A lone isoleucine stands out on the target surface, a greasy side chain on a helix otherwise crowded with charges. The target is the transcriptional antiterminator Rof from Cyclonatronum, and the binder is a miniprotein of 74 residues. Every structure and outcome described here comes from computational prediction, and none has been measured.

Target sequence: MSESEAPYTPIACALYDELERLAIRREEVRIVFRDLGQEHSRTDVIADVFSRDKQEFIKLKSGMEIRLDRLVSAGGIRFAGDHC

Starting binder: NFFFLNFNFDSPLSRDQMYAMYQELKRRARGFPSSELEILKQRFERALESVHRHNIHLVRVMIELLDELIAERQ

Structure prediction before any mutation:
């Protein structure tokens, strides 16, 4: 469903800017994301924001990568209510 | 004394470099009075006029930090 064939809808530019700022600060933040219709929560550090195959991702210090259209919130900033 | 003469925003910085520069500012500015923080903030605001596009968010985050520190001294 959300694999390489599923269309990616870019998030709002202002929300992308917030992720860029979190990646510079590298503070531990609560990250909530959706995977296969379920919400998952973890505390981690955003280490990078990057593009691959015309899709945008965050990379966590733990090594996990999350496509931005699956992000529900990061550091108290909500993403899903605006775009997904 | 603005000890950040080596902060160069004119060439693209890596994420690790941005983080290190942000932490350096945080460490050095911790003891500054609000008058010196205001002068430093003004310097970064002027830097936005010539900063490499790749580094814009770093300068913005640095300004945000200075605003937070100024507010703490209020």
């Amino acid at each position: 469903m959300s694999e390489s064939e599923a269309p990616y809808t870019p998030i709002a530019c202002a929300l992308y800017d917030e992720l860029e700022r979190l990646a510079i600060r590298r503070e531990e933040v609560r990250i909530v994301f959706r995977d296969l219709g379920q919400e998952h929560s973890r505390t981690d550090v955003i280490a990078d924001v990057f593009s691959r195959d015309k899709q945008e991702f965050i990379k966590l210090k733990s090594g996990m990568e999350i496509r931005l259209d699956r992000l529900v919130s990061a550091g108290g900033i909500r993403f899903a209510g605006d775009h997904c | 004394n603005f000890f950040f003469l080596n902060f160069n925003f004119d060439s693209p910085l890596s994420r690790d470099q941005m983080y290190a520069m942000y932490q350096e500012l945080k460490r050095r500015a911790r003891g500054f009075p609000s008058s010196e923080l205001e002068i430093l903030k003004q310097r970064f605001e002027r830097a936005l006029e010539s900063v490499h596009r790749h580094n814009i968010h770093l300068v913005r985050v640095m300004i945000e930090l200075l605003d937070e520190l100024i507010a703490e001294r209020q």

That isoleucine is the target's I24. Its helical neighbours are D17, E20, R21, A23 and R25, while R26 and E27 lie in a loop and A47, D48 and V49 in a strand.

From the binder's first helix, R15 forms salt bridges with the target's E20 and D48 and a hydrogen bond to the V49 backbone, D16 pairs with R26, and M18, Y19 and Y22 cover the stretch from I24 to R26. From its third helix, H57, L58 and V61 lie along the target helix, E64 and E68 pair with target arginines, and R60 sits near the similarly charged R21. Each candidate is built on, and compared with, the best design so far, the incumbent.

## Candidate 1: positions 23 and 61

We substitute Q to E at position 23 and V to A at position 61. For this variant, the predicted binding affinity declines.

Binder residue 23, on the first helix, merely trades a glancing contact with the target's R25 for one with R26. The valine at 61 rests against R21 and I24, whereas alanine touches I24 and R25. The binder's D16 also loses its salt bridge to R26. A smaller side chain at 61 probably fills the interface less well, though the two substitutions cannot be separated. The starting design stays.

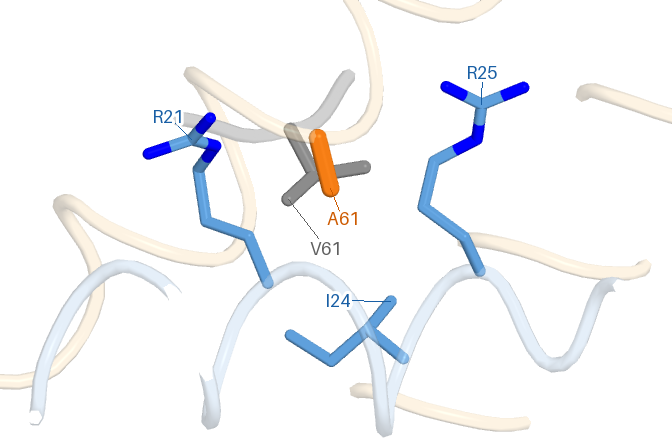
V to A at position 61 beside target R21, I24 and R25, with the old side chain gray, the new one orange and the target's residues blue. Throughout, dashed lines are the polar contacts of just the one model drawn; a bond that most other predictions lack is treated as absent in the text.

## Candidate 2: positions 60 and 64

Here the third helix takes R to K at position 60 and E to D at position 64. Interaction with the target is predicted to be favoured.

The contacts hardly explain this. Lysine still puts a positive charge near the target's R21, and the shorter aspartate gives up the glutamate's salt bridges to R21 and R25 without finding a steady partner. The binder's H57 does gain packing and a hydrogen bond with R21, so that arginine may simply settle more comfortably. Both substitutions enter the incumbent.

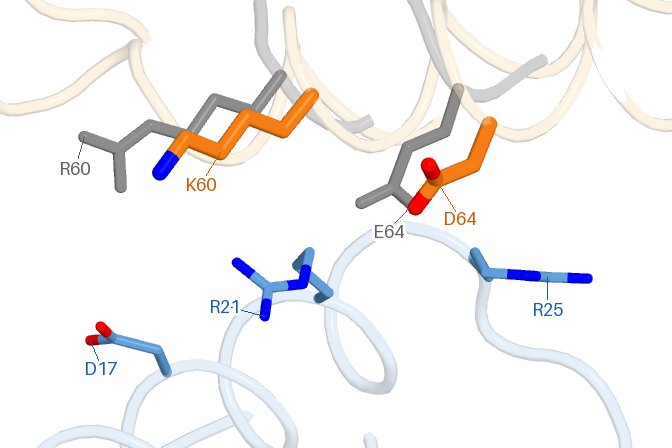
E to D at position 64 and R to K at position 60, with target D17, R21 and R25.

## Candidate 3: positions 60 and 68

This candidate combines K to R at position 60 with E to V at position 68. It is expected to bind far less avidly than the incumbent.

No reliable bound arrangement emerges, so we can reason only from the old contacts. Arginine restores the starting residue near the target's R21, while valine removes an acid that only grazes R25 in the incumbent. Even a loosely placed negative charge may help beside these arginines, but either substitution could be responsible, and neither is kept.

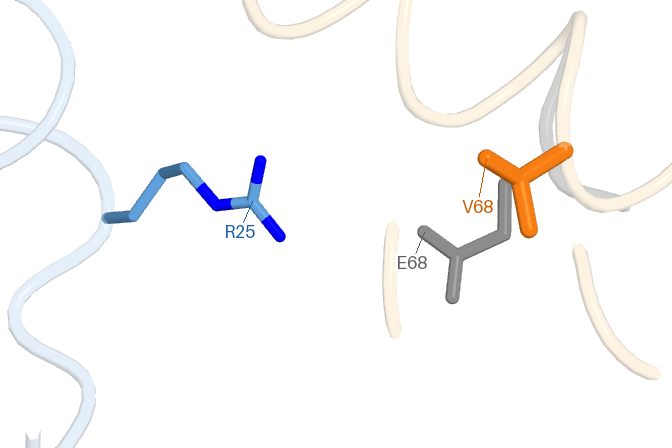
E to V at position 68 near target R25, with the variant laid onto the earlier design's pose.

## Candidate 4: position 60

When you put K to I at position 60 into the binder, predicted affinity for the target falls.

Removing a positive charge from beside the target's R21 looks sensible, but the binder now docks differently, with the isoleucine against the target's S62 and M64. A new hydrophobic patch may be inviting a competing arrangement. Lysine stays.

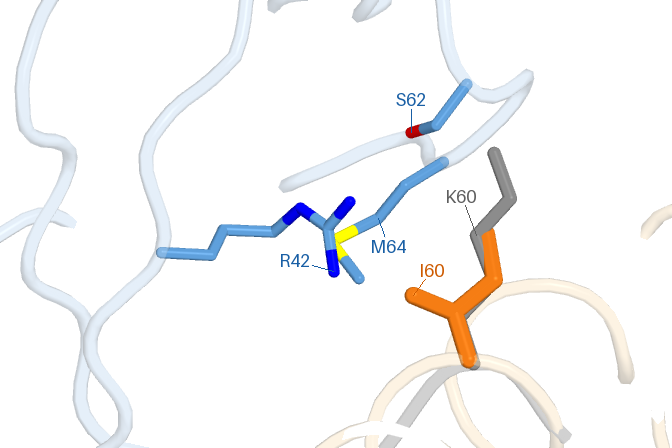
K to I at position 60 with target R42, S62 and M64, the old binder being laid onto the new pose.

## Candidate 5: positions 58 and 64

The substitutions are L to F at position 58 and D to S at position 64. For this pair, the computed affinity drops.

Phenylalanine leans on the target's I24 just as leucine does, and serine only brushes R21. Around them the interface shifts. The binder's Y22 gains contacts with I24 and R25, but its H57 loses packing on D17 and the hydrogen bond to R21, and its K26 loses a salt bridge to the target's E27. The bulkier ring or the missing charge might be the cause. The incumbent stands.

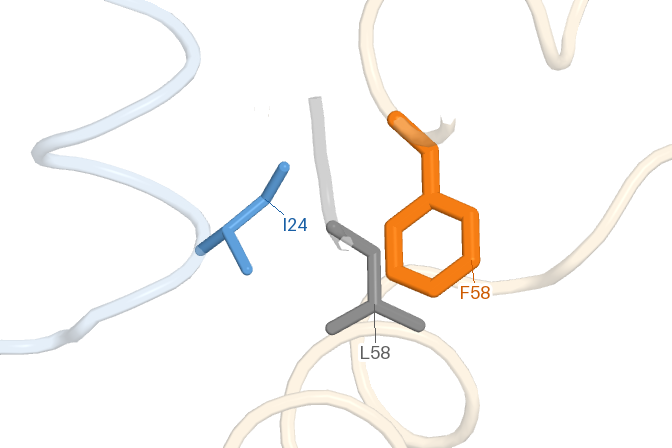
L to F at position 58 next to target I24.

## Candidate 6: positions 15 and 19

On the first helix, we make R to Q at position 15 and Y to F at position 19. Interaction with the target is predicted to be strongly disfavoured.

The binder no longer finds a convincing pose. In the incumbent, R15 bridges the target's E20 and D48, rests on A23 and donates a hydrogen bond to the V49 backbone. Glutamine is shorter and neutral, so it cannot form those salt bridges. That seems a bigger loss than the hydroxyl of Y19, which lies against R25 and R26, although the pair leaves this unproven. Both are discarded.

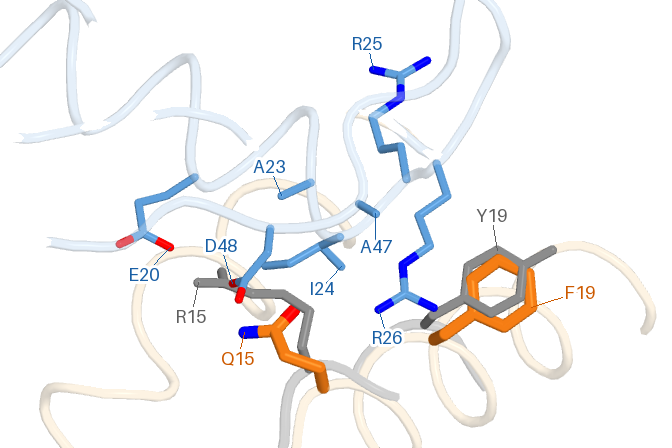
R to Q at position 15 and Y to F at position 19, laid onto the earlier design's pose, with target E20, R25, R26 and D48 among the residues drawn.

## Candidate 7: positions 16 and 58

Next come D to R at position 16 and L to Q at position 58. The modelled variant is likely to bind much less avidly than the incumbent.

Its placement is too uncertain to read contacts from. The binder's D16 pairs with the target's R26, so arginine would turn attraction into repulsion, and glutamine would put a polar amide where leucine covers I24. Either could plausibly do the damage, and neither goes forward.

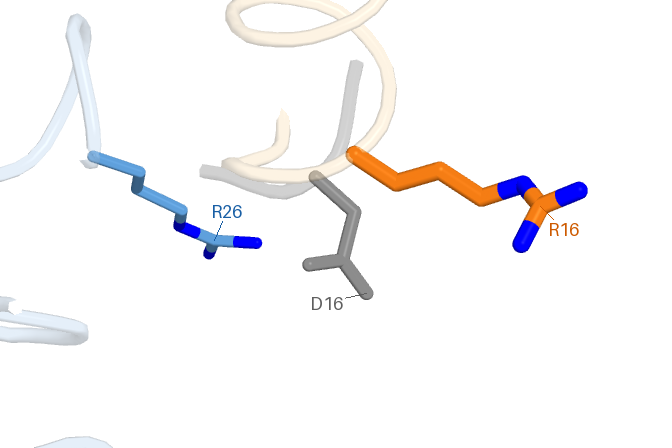
D to R at position 16 near target R26, with the variant laid onto the earlier design's pose.

## Candidate 8: positions 15 and 58

With R to D at position 15 and L to F at position 58 in the binder, predicted affinity falls sharply.

Again there is no dependable pose. Aspartate would face the target's E20 and D48 with their own charge. Phenylalanine at 58 still allows docking against I24 in candidate 5, so suspicion falls mainly on the charge reversal. The incumbent is unchanged.

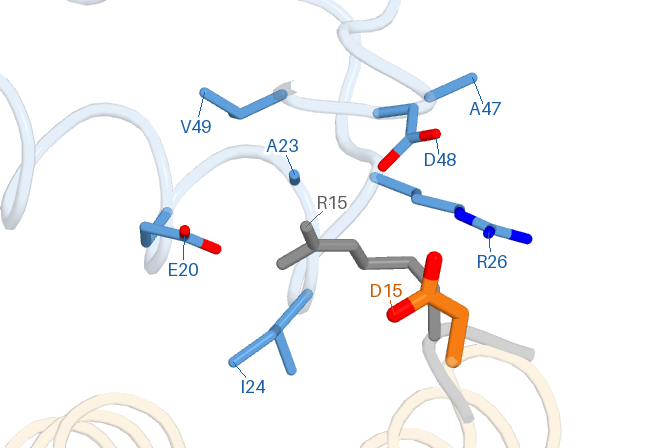
R to D at position 15, laid onto the earlier design's pose, with target residues including E20, D48 and V49.

## Candidate 9: positions 18 and 19

This time we substitute M to Q at position 18 and Y to A at position 19. For this variant, the predicted affinity improves.

Glutamine keeps methionine's contact with the target's I24. Alanine keeps tyrosine's contact with R26 but lets go of R25. Meanwhile the binder's Y22 gains packing on I24 and a hydrogen bond to R25, and R15 now lies against D48. Removing the large ring may let the first helix seat better, though the glutamine could contribute too. Both are carried forward.

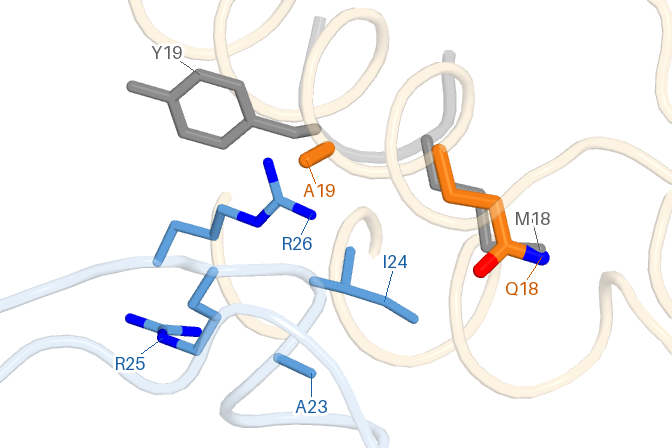
Y to A at position 19 and M to Q at position 18, with target A23, I24, R25 and R26.

## Candidate 10: positions 15 and 22

Under R to I at position 15 and Y to L at position 22, the computed interaction is heavily disfavoured.

Isoleucine touches the target's A23 and I24, but the salt bridges to E20 and D48 are gone. Leucine still covers I24 and R25, without tyrosine's hydrogen bond to R25, and the binder's Q23 loses its hydrogen bond to the R25 backbone. Nonpolar contact apparently cannot repay these combined polar losses, so we keep the incumbent.

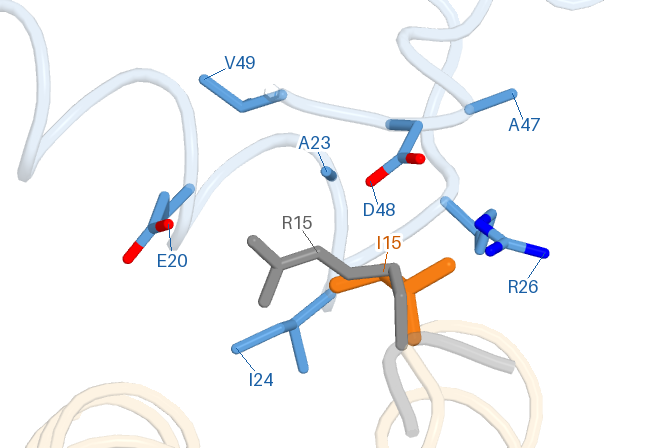
R to I at position 15, with target residues including E20, A23, I24 and D48.

## Candidate 11: positions 15 and 68

Now take R to K at position 15 with E to K at position 68. This variant is predicted to bind far less avidly than the incumbent.

It yields no trustworthy complex. Lysine at 15 keeps the charge but lacks the broad guanidinium group suited to spanning the target's E20 and D48. At 68, it replaces this incumbent's salt bridge to R25 with a like charge. That second change prevents a clean verdict on lysine at 15, and neither is retained.

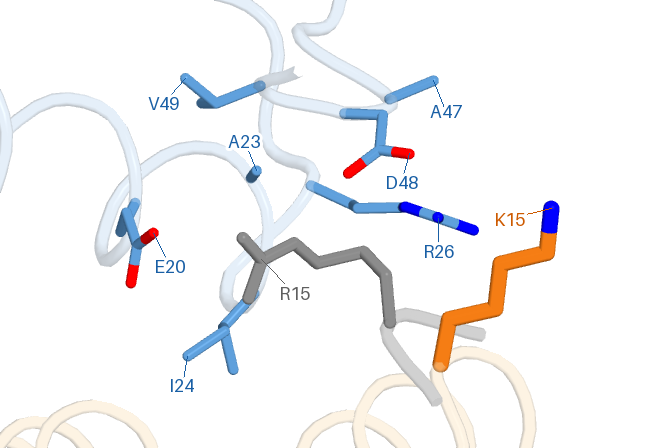
R to K at position 15, laid onto the earlier design's pose, with target residues including E20, D48 and V49.

## Candidate 12: position 61

Put V to T at position 61 into the binder, and the expected affinity falls steeply.

Threonine has almost valine's shape, with a hydroxyl replacing one methyl, yet no well-defined pose survives. Valine sits against the target's R21 and R25, whose side chains have long hydrocarbon stems. The likely lesson is that this spot needs a nonpolar surface, however charged its neighbours look. Valine stays.

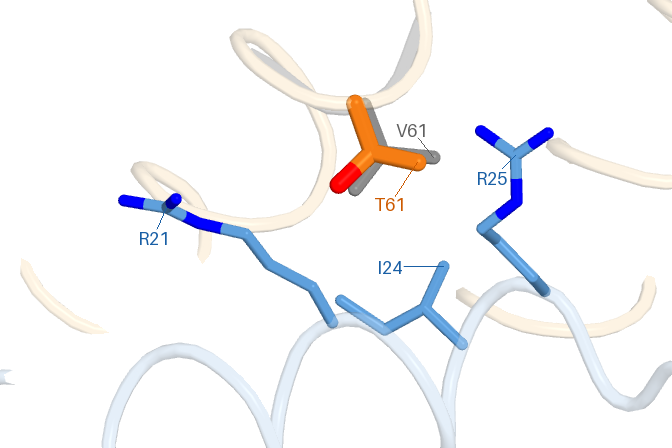
V to T at position 61 near target R21, I24 and R25, with the variant laid onto the earlier design's pose.

## Candidate 13: position 57

For H to I at position 57, the predicted binding affinity rises.

Histidine lies against the target's D17, E20 and R21 and hydrogen-bonds to D17. Isoleucine forfeits that bond but keeps all three packing partners and adds I24. Elsewhere, the binder's D64 gains a salt bridge to R21, K60 is no longer close to that arginine, and R15 gains packing on E20 and a hydrogen bond to the V49 backbone, although the link between binder K26 and target E27 is lost. Nonpolar coverage seems worth more here than histidine's hydrogen bond. Isoleucine joins the incumbent.

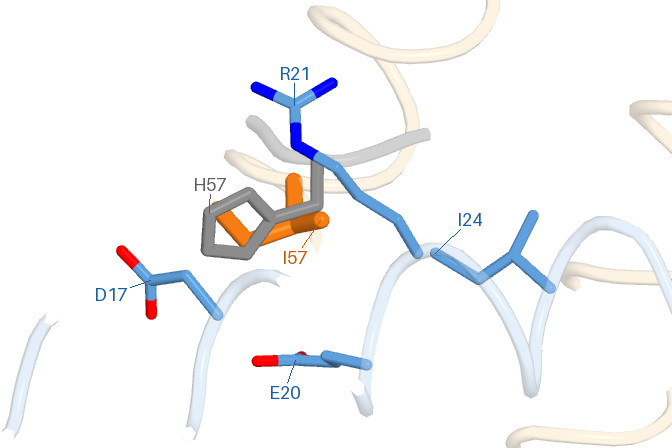
H to I at position 57, with target D17, E20, R21 and I24.

## Candidate 14: positions 19 and 61

We pair A to I at position 19 with V to D at position 61. Interaction with the target is predicted to be greatly disfavoured.

Isoleucine adds the target's I24 to alanine's contact with R26. Aspartate forms a salt bridge with R25 but abandons valine's packing on R21, and the binder's D16 loses its salt bridge to R26. The result fits a need for nonpolar character at 61, though added bulk at 19 may also hurt. Neither substitution is kept.

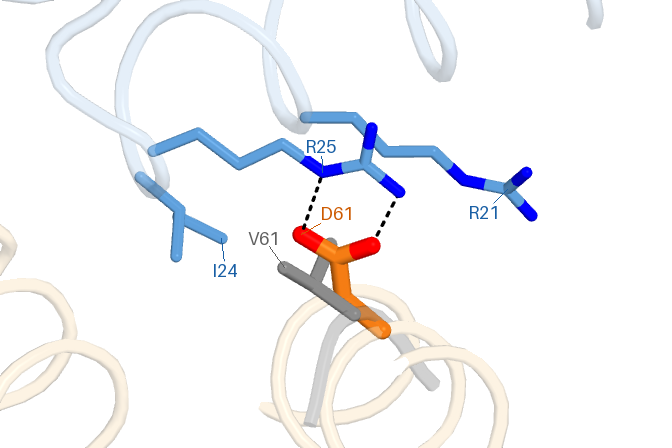
V to D at position 61, with target R21, I24 and R25.

## Candidate 15: position 57

The variant with I to M at position 57 is expected to bind about as well as the incumbent.

Methionine reaches the same target residues, D17, E20, R21 and I24, while the binder's R15 loses its hydrogen bond to the V49 backbone. Position 57 appears to care more about hydrophobic coverage than exact shape. With nothing gained, isoleucine stays.

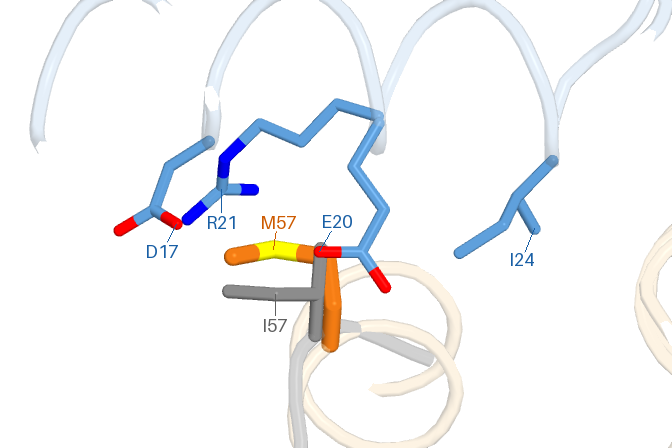
I to M at position 57, with target D17, E20, R21 and I24.

## Candidate 16: positions 22 and 57

When you combine Y to F at position 22 with I to M at position 57, predicted affinity holds.

Phenylalanine covers the target's I24 and R25 as tyrosine does, and methionine behaves as it does alone, with R15 again losing the bond to V49. The tyrosine hydroxyl therefore seems dispensable in this setting. The incumbent remains.

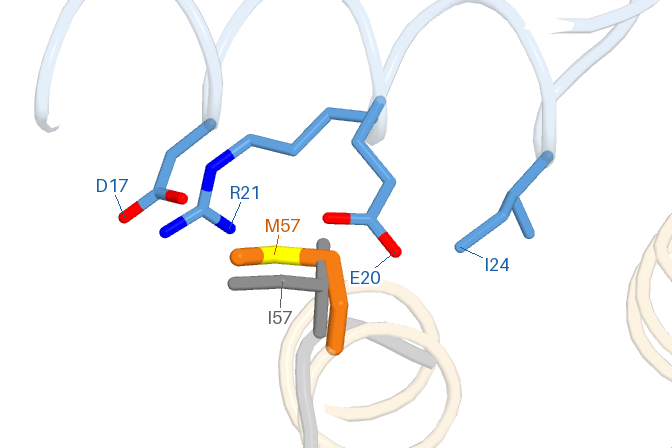
I to M at position 57 in this double variant, with target D17, E20, R21 and I24.

## What the target wants

The best design is candidate 13, which has a confidently modelled interface and is predicted to bind far better than the start. It carries M to Q at position 18, Y to A at position 19, H to I at position 57, R to K at position 60 and E to D at position 64.

Final binder: NFFFLNFNFDSPLSRDQQAAMYQELKRRARGFPSSELEILKQRFERALESVHRHNIILVKVMIDLLDELIAERQ

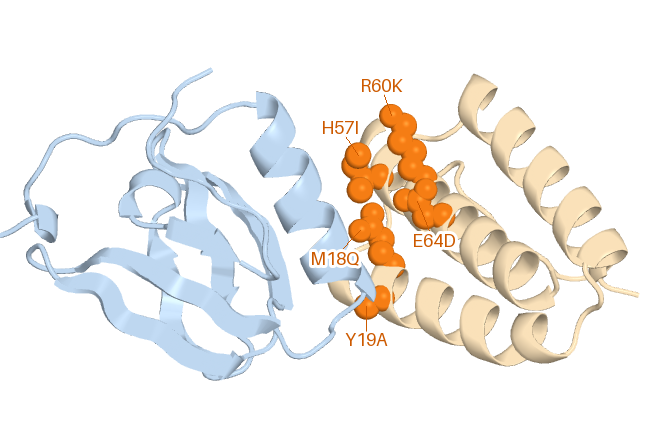
The whole final complex, with the target pale blue, the binder pale orange and the side chains that differ from the start as orange spheres.

The predictions favour nonpolar coverage of the target's I24 and the stems of R21 and R25. The binder supplies it with an aromatic ring at 22, isoleucine or methionine at 57, leucine at 58 and valine at 61. The evidence is cleanest at 57 and 61, where single substitutions were tested. A small residue at 19 appears suitable, though it was never tested alone.

Around that patch, the predictions favour complementary charges: arginine at binder position 15 for the target's E20 and D48, aspartate at 16 for R26, aspartate at 64 for R21, and probably an acid at 68 near R25. Every candidate replacing R15 fares far worse, although each carries a second substitution. The predictions argue against reversing the charges at 15, 16 or 68, against isoleucine at 60, and against a polar side chain at 61, even one that makes a salt bridge.